The target is a phosphatidylethanolamine-binding protein from the Patescibacteria group. Its binding site is made mostly of loops, including the proline-rich stretches A50–P53 and C96–P98, along with strand residues such as F56. C20, S86, E87, K122, R146 and Q147 also belong to the site.

Target sequence: MKIASPVFENNGNIPEKYTCDGEEINPPLEFSDVPENTKSLALIVDDPDAPIPGGFVHWIVFNIKPDIKEIKENAVPENAIQGITSEGKTGYVGPCPPSGIHHYQFKLYALDEMPDLDSSAKREDVEKSMEGHILDQAKLIGLYQRQ

The starting design, a 94-residue minibinder, meets this site with its second and third helices and is the current lead at the outset.

Starting sequence: EFRRLRRELKRLQRKFERYLLRQMRKYRRRSPYLYKKYKQLYREFKAFERYVEENGAAAEDIEQLLEIHADSPELQREIRRLVRKWRRAEEAAQ

Co-folded model of the target and the binder:
């Protein structure tokens, strides 16, 4: 399984448009080679370079239909559910590193079930529900440093 | 001993929050760049507070407040002092 973006390469720079210094909207994402027996996809975007236990969670999207091949810019897949970020609410939080270059992880998971969670779910709830159900996973890393 | 230390931590958290909010107000119109910097530091601080409320604190967790940069030597000194007290209490409880 693979996750990519048409607007930045793995370990490449995230365009300012998708950060706190721009429009602060999610970048477009593309999925490929999803396992045949996948029942749902989950996406967790976080910053392990943030100085808090477990890093800063920027976006949580789950119950993504397994036939979805992309997330469009500034969009959430139909019928998918967004979880609670480290901002304390749902929705994409743009990269905004207070200093230095941070590595933003776009982590995609293929699951053999659909998690029984709602929009109050945090990263830990989603990760716990995924235990024993992950068929495959992939990661796209984007870099950002404020000018 | 930990009851007293937990009260000290809450007091320190309130001081830290007030400091970050003051920086955000200071820069709101003067510097969009610095405003967004302190806004992100405030978000990280609130995430730290939620972590501590849900999981309790170890000395290592409190020490991470130093990395959520406050350009306040007073706050940094208070954090370091609390970390030392907390570590001593953890060692005594073993």

All structures, and all verdicts on whether a change helps, harms or preserves binding, are computed rather than measured. Changes always refer to binder residues.

## Trial 1

In helix 2, the binder's Q40 rests against target C96 and P98, and its Y51 against target P53. What does Q40R+Y51E do?

Prediction: The variant underperforms badly in silico, with no reliable bound pose. Arginine may be too long for the space beside the prolines, and glutamate replaces a packing ring with a charge. Either could be responsible.

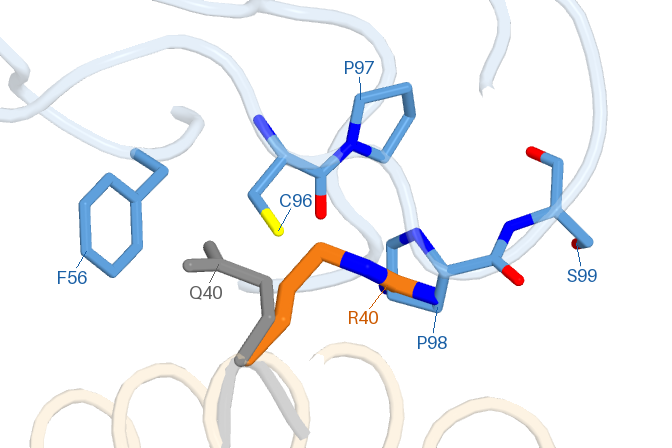
Q40R laid onto the earlier design's pose near target C96, P97 and P98, with the old side chain gray, the new one orange and target residues blue. Here and below, any dashes link polar atoms that lie close in one sampled model; the text follows the consensus of the predictions, so the two can differ.

## Trial 2

The binder's R50 hydrogen-bonds to the backbone of target S86. How does R50Q fare?

Prediction: It comes out about level with the current lead, which stays. Glutamine loses the bond and only grazes target K122, so that bond appears dispensable.

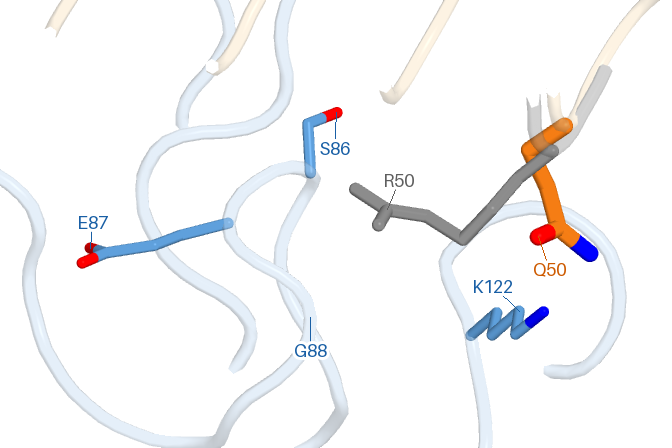
R50Q with target S86, E87 and K122.

## Trial 3

Q40I+R50H alters the binder residues that touch target C96 and P98 and bond to S86. What follows?

Prediction: The pair comes out far behind, and no dependable pose emerges. Since position 50 tolerated glutamine, suspicion falls on the branched, nonpolar isoleucine at 40, though histidine is not cleared.

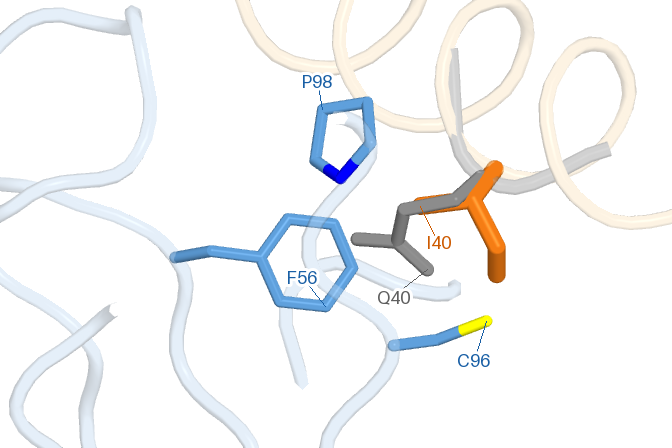
Q40I with target F56, C96 and P98.

## Trial 4

The binder's K36, in helix 2, donates a hydrogen bond to the backbone of target C20. What is the effect of K36Q?

Prediction: Computed binding is essentially unchanged, and the current lead stands. Glutamine packs against C20 instead, suggesting that neither the charge nor the bond is essential.

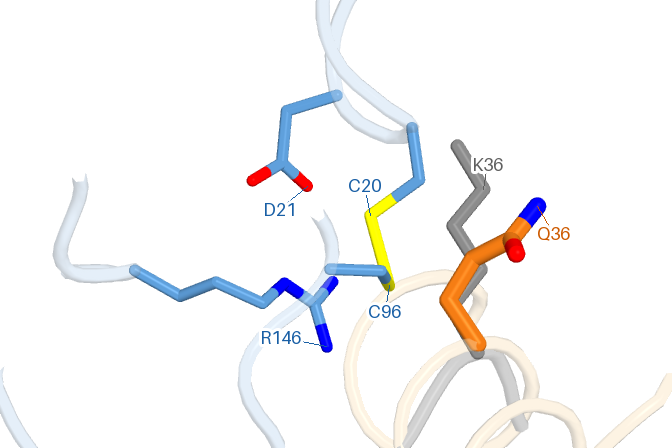
K36Q with target C20, D21 and R146.

## Trial 5

The binder's E54 forms a salt bridge with target K122, while its Q40 lies on target C96 and P98. How does Q40L+E54F compare?

Prediction: It underperforms by a wide margin and cannot be placed on the target with confidence. Phenylalanine cannot make the salt bridge, but Q40 is the common thread in the three large losses so far. Its slim shape and polar tip may both matter.

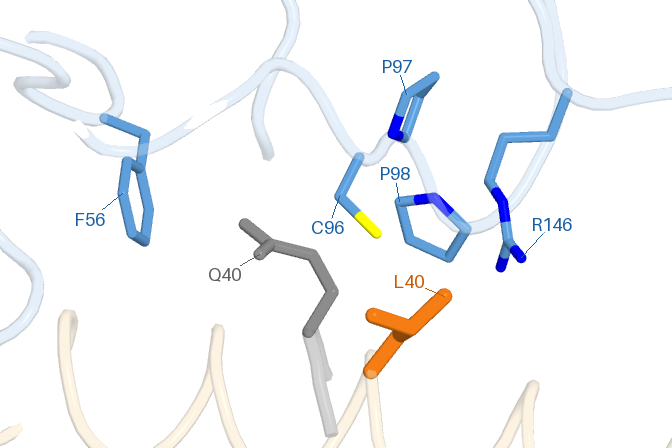
Q40L with target C96, P97 and P98.

## Trial 6

K36S+E67Y replaces the lysine bonded to target C20 and a helix 3 glutamate lying against target P51. Where does it land?

Prediction: The result is a near tie, so neither change is kept. Serine only brushes target C20, C96 and R146, tyrosine keeps the P51 contact, and binder Q64 slips off target P53. Both changed positions seem permissive.

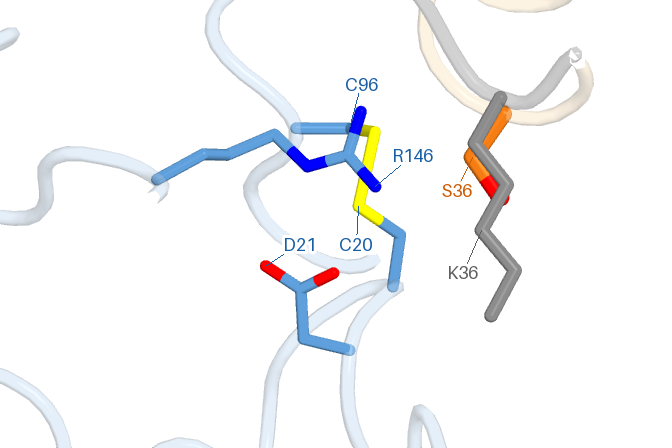
K36S with target C20, C96 and R146.

## Trial 7

The binder's E44, in helix 2, touches target F56, and its D61, in helix 3, just reaches target P53. What comes of E44Y+D61E?

Prediction: This variant outperforms the current lead in silico and replaces it. Y44 spreads across target A50, P51, F56 and P98, and the longer E61 packs against P53. An aromatic ring plausibly suits this nonpolar patch better than a carboxylate, although the two changes share the credit.

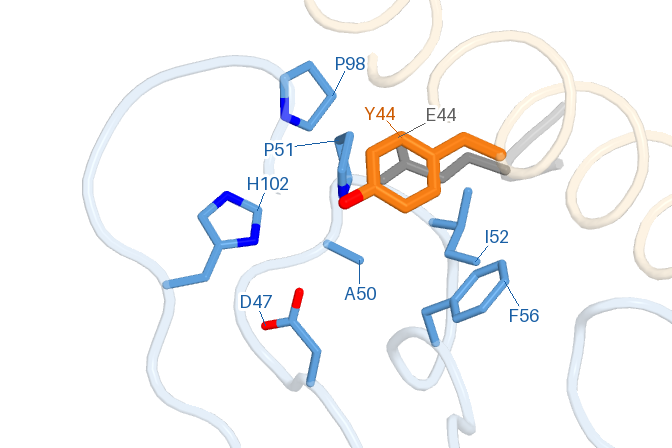
E44Y with target A50, P51, F56 and P98.

## Trial 8

The binder's Y33, in helix 2, lies against target R146 and Q147 and makes a backbone hydrogen bond to R146. Its E67 touches target P51. What happens with Y33E+E67Y?

Prediction: The design falls far behind in the prediction. E33 hardly reaches R146 despite their opposite charges, while Y67 stays on P51. Binder Q40 loses target P98, and binder K36 gains a salt bridge to target D21 and contact with R146. E67Y was tolerated in trial 6, so losing the ring at 33 is the likelier cause.

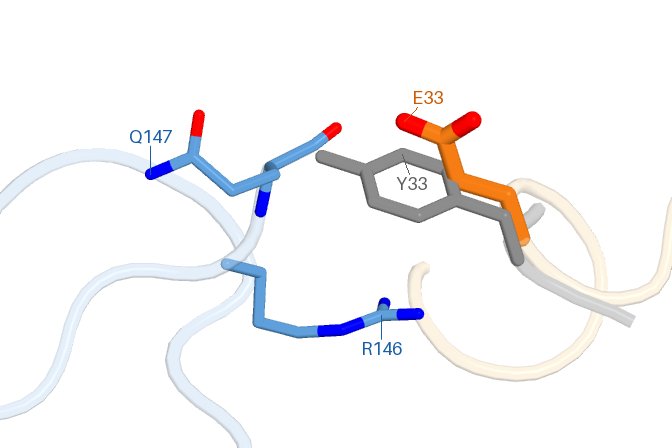
Y33E with target R146 and Q147.

## Trial 9

In the current lead, Y33 lies on target R146 and Q147, and Q64 on target P51 and I52. How does Y33W+Q64V do?

Prediction: It roughly matches the current lead and is not adopted. Tryptophan preserves the tyrosine's packing and backbone bond, suggesting that another aromatic ring can serve. V64 touches target I52 and P53, binder E61 leaves P53, and binder R43 gains a salt bridge to target E24.

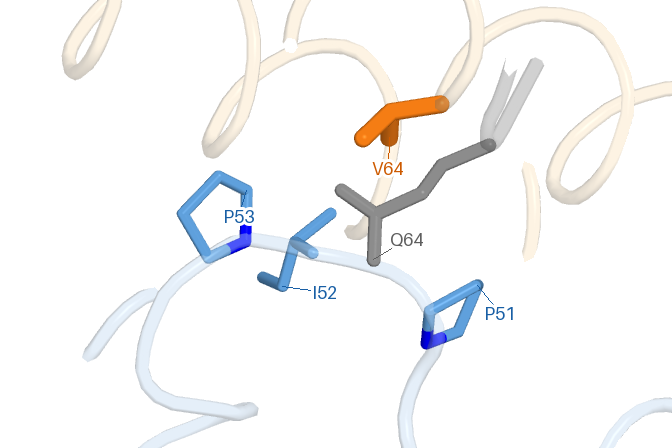
Q64V with target P51, I52 and P53.

## Trial 10

The binder's I62, in helix 3, has no lasting contact with the target. What does I62V do?

Prediction: Modelled binding holds steady, leaving the current lead in place. Valine also stays clear of the target, and the neighbouring E61 loses its contact with target P53 at no evident cost.

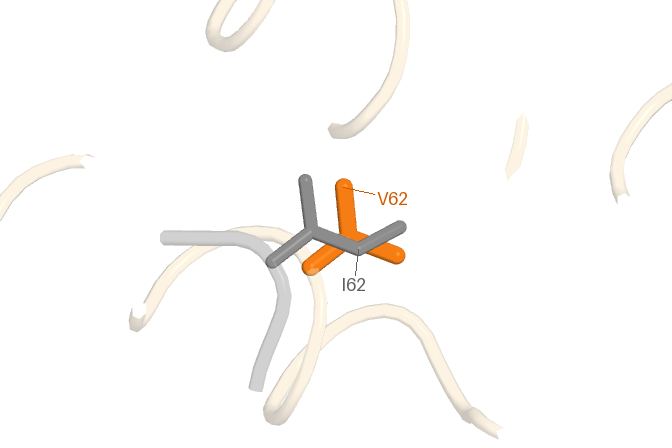
I62V, with no target residue near enough to draw.

## Trial 11

Y33L puts an aliphatic side chain where the binder's tyrosine meets target R146 and Q147. What is the result?

Prediction: This single change underperforms heavily in silico. The backbone bond to R146 survives, but the packing against both residues disappears. Together with the glutamate and tryptophan variants, this suggests the position needs a broad, flat ring, which can lie along an arginine side chain.

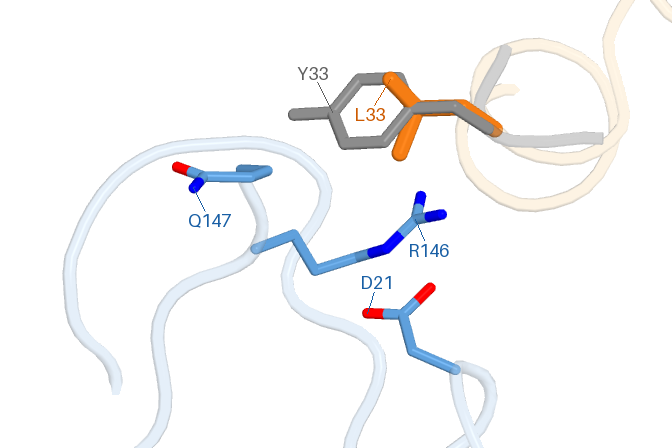
Y33L with target R146 and Q147.

## Trial 12

The binder's H69 sits in a loop and makes no consistent contact with the target. How does H69V compare?

Prediction: It comes out ahead and becomes the current lead. Valine makes no consistent contact either, so the interface contacts do not explain the gain. An effect on the binder's own conformation is possible.

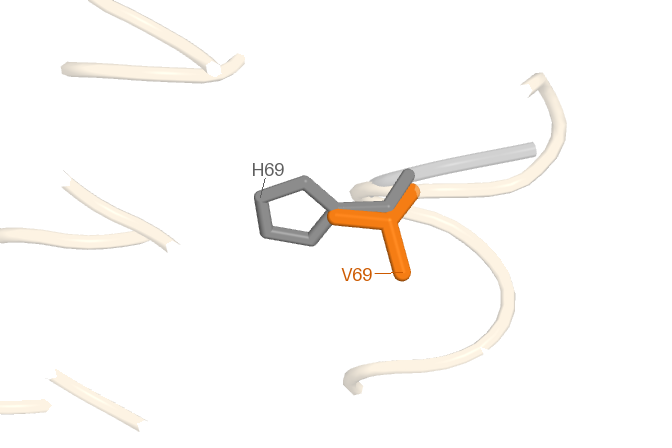
H69V, with no target residue near enough to draw.

## Trial 13

The binder's Y44 now covers target A50, P51, I52, F56 and P98, and its Y51 rests on target P53. What does Y44N+Y51I bring?

Prediction: The pair trails the current lead by a long way. I51 still packs against P53, but the small, polar N44 only skims P51, I52, F56 and P98. Uncovering that patch probably explains much of the loss, though isoleucine may contribute.

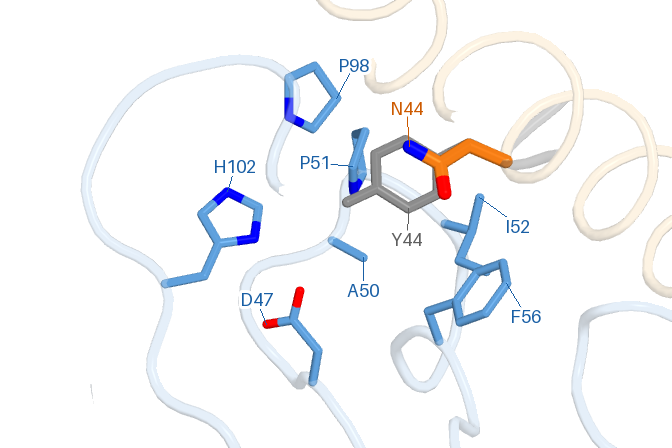
Y44N with target P51, I52, F56 and P98.

## Trial 14

The binder's K37, in helix 2, leans on target P98, and its E54 pairs with target K122. How does K37E+E54Q fare?

Prediction: It underperforms in silico. E37 keeps the P98 contact, while Q54 loses the salt bridge and scarcely meets K122. The cost could come from that lost pairing, the charge reversal at 37, or both.

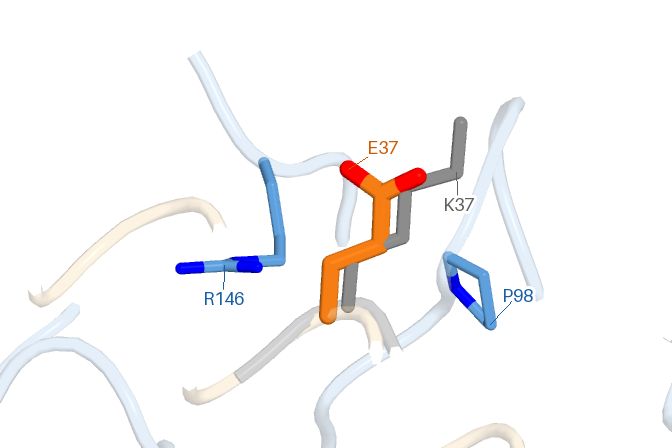
K37E with target P98 and R146.

## Trial 15

The binder's R43, in helix 2, packs against target F56 and E87 and forms a salt bridge with the latter. Its Q64 touches target P51 and I52. What does R43F+Q64M do?

Prediction: The variant comes out ahead in the prediction and takes over as the current lead. F43 stays against F56 and E87 without the salt bridge, M64 spans P51, I52 and P53, and binder K36 adds packing on target C20. Better nonpolar coverage may outweigh the lost ion pair, but neither change is tested alone.

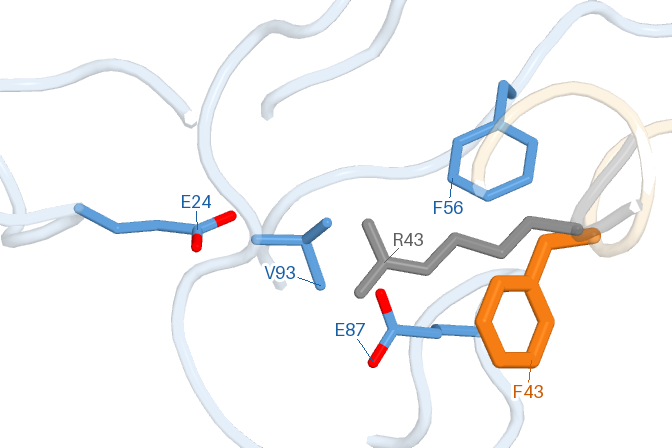
R43F with target F56 and E87.

## Trial 16

K37P places proline where the binder's lysine leans on target P98. What follows?

Prediction: It comes out behind the current lead. P37 touches target P98 and R146, and binder Y33 gains a hydrogen bond to the backbone of target Q147, so contacts do not account for the decline. Proline may strain helix 2, or the lysine, also removed in trial 14, may itself be useful.

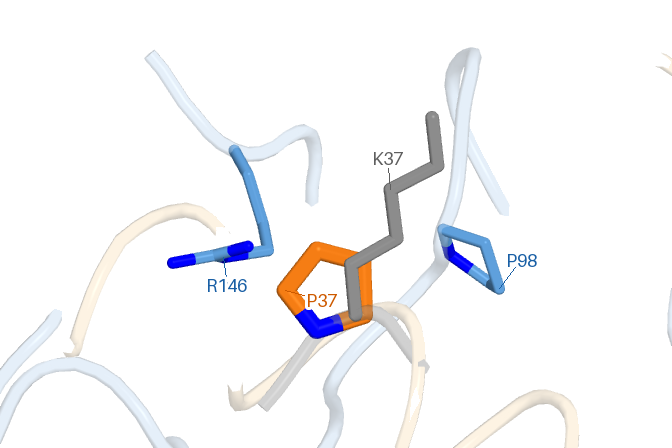
K37P with target P98 and R146.

## The final design

The best design comes from trial 15 and carries R43F+E44Y+D61E+Q64M+H69V. It far outperforms the starting design in silico, and its interface is modelled with confidence.

Final sequence: EFRRLRRELKRLQRKFERYLLRQMRKYRRRSPYLYKKYKQLYFYFKAFERYVEENGAAAEEIEMLLEIVADSPELQREIRRLVRKWRRAEEAAQ

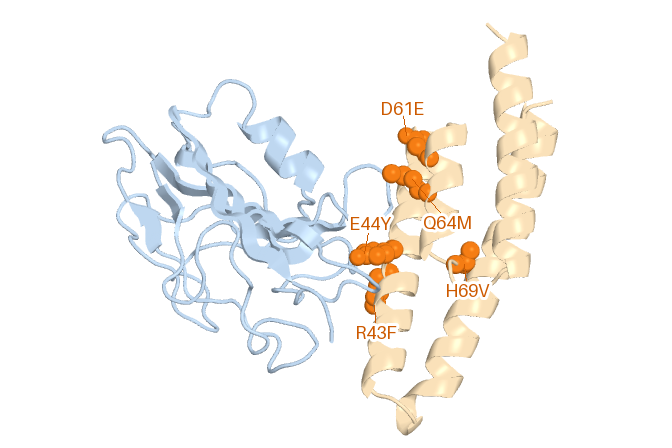
The final complex, with the target pale blue, the binder pale orange and the side chains that differ from the start as orange spheres.

## What this target wants

The predictions favor aromatic and nonpolar side chains over the target's prolines and F56. On the binder, that means tyrosine at 44 across target A50, P51, F56 and P98, supported by L41 on P98 and Y51 on P53. Phenylalanine at 43 and methionine at 64 are favored as a pair. Binder position 33 needs an aromatic ring against target R146 and Q147: tyrosine or tryptophan, rather than leucine or glutamate.

The predictions also favor keeping the binder's Q40 against target C96 and P98. Every variant with arginine, isoleucine or leucine there loses its confident pose, though each carries a second change. The binder's K37 and E54 are safest left alone, and proline at 37 or a small polar residue at 44 is best avoided.

Binder positions 36, 50, 62 and 67 appear to allow some variation. Valine at 69 is favored for reasons the contacts do not reveal.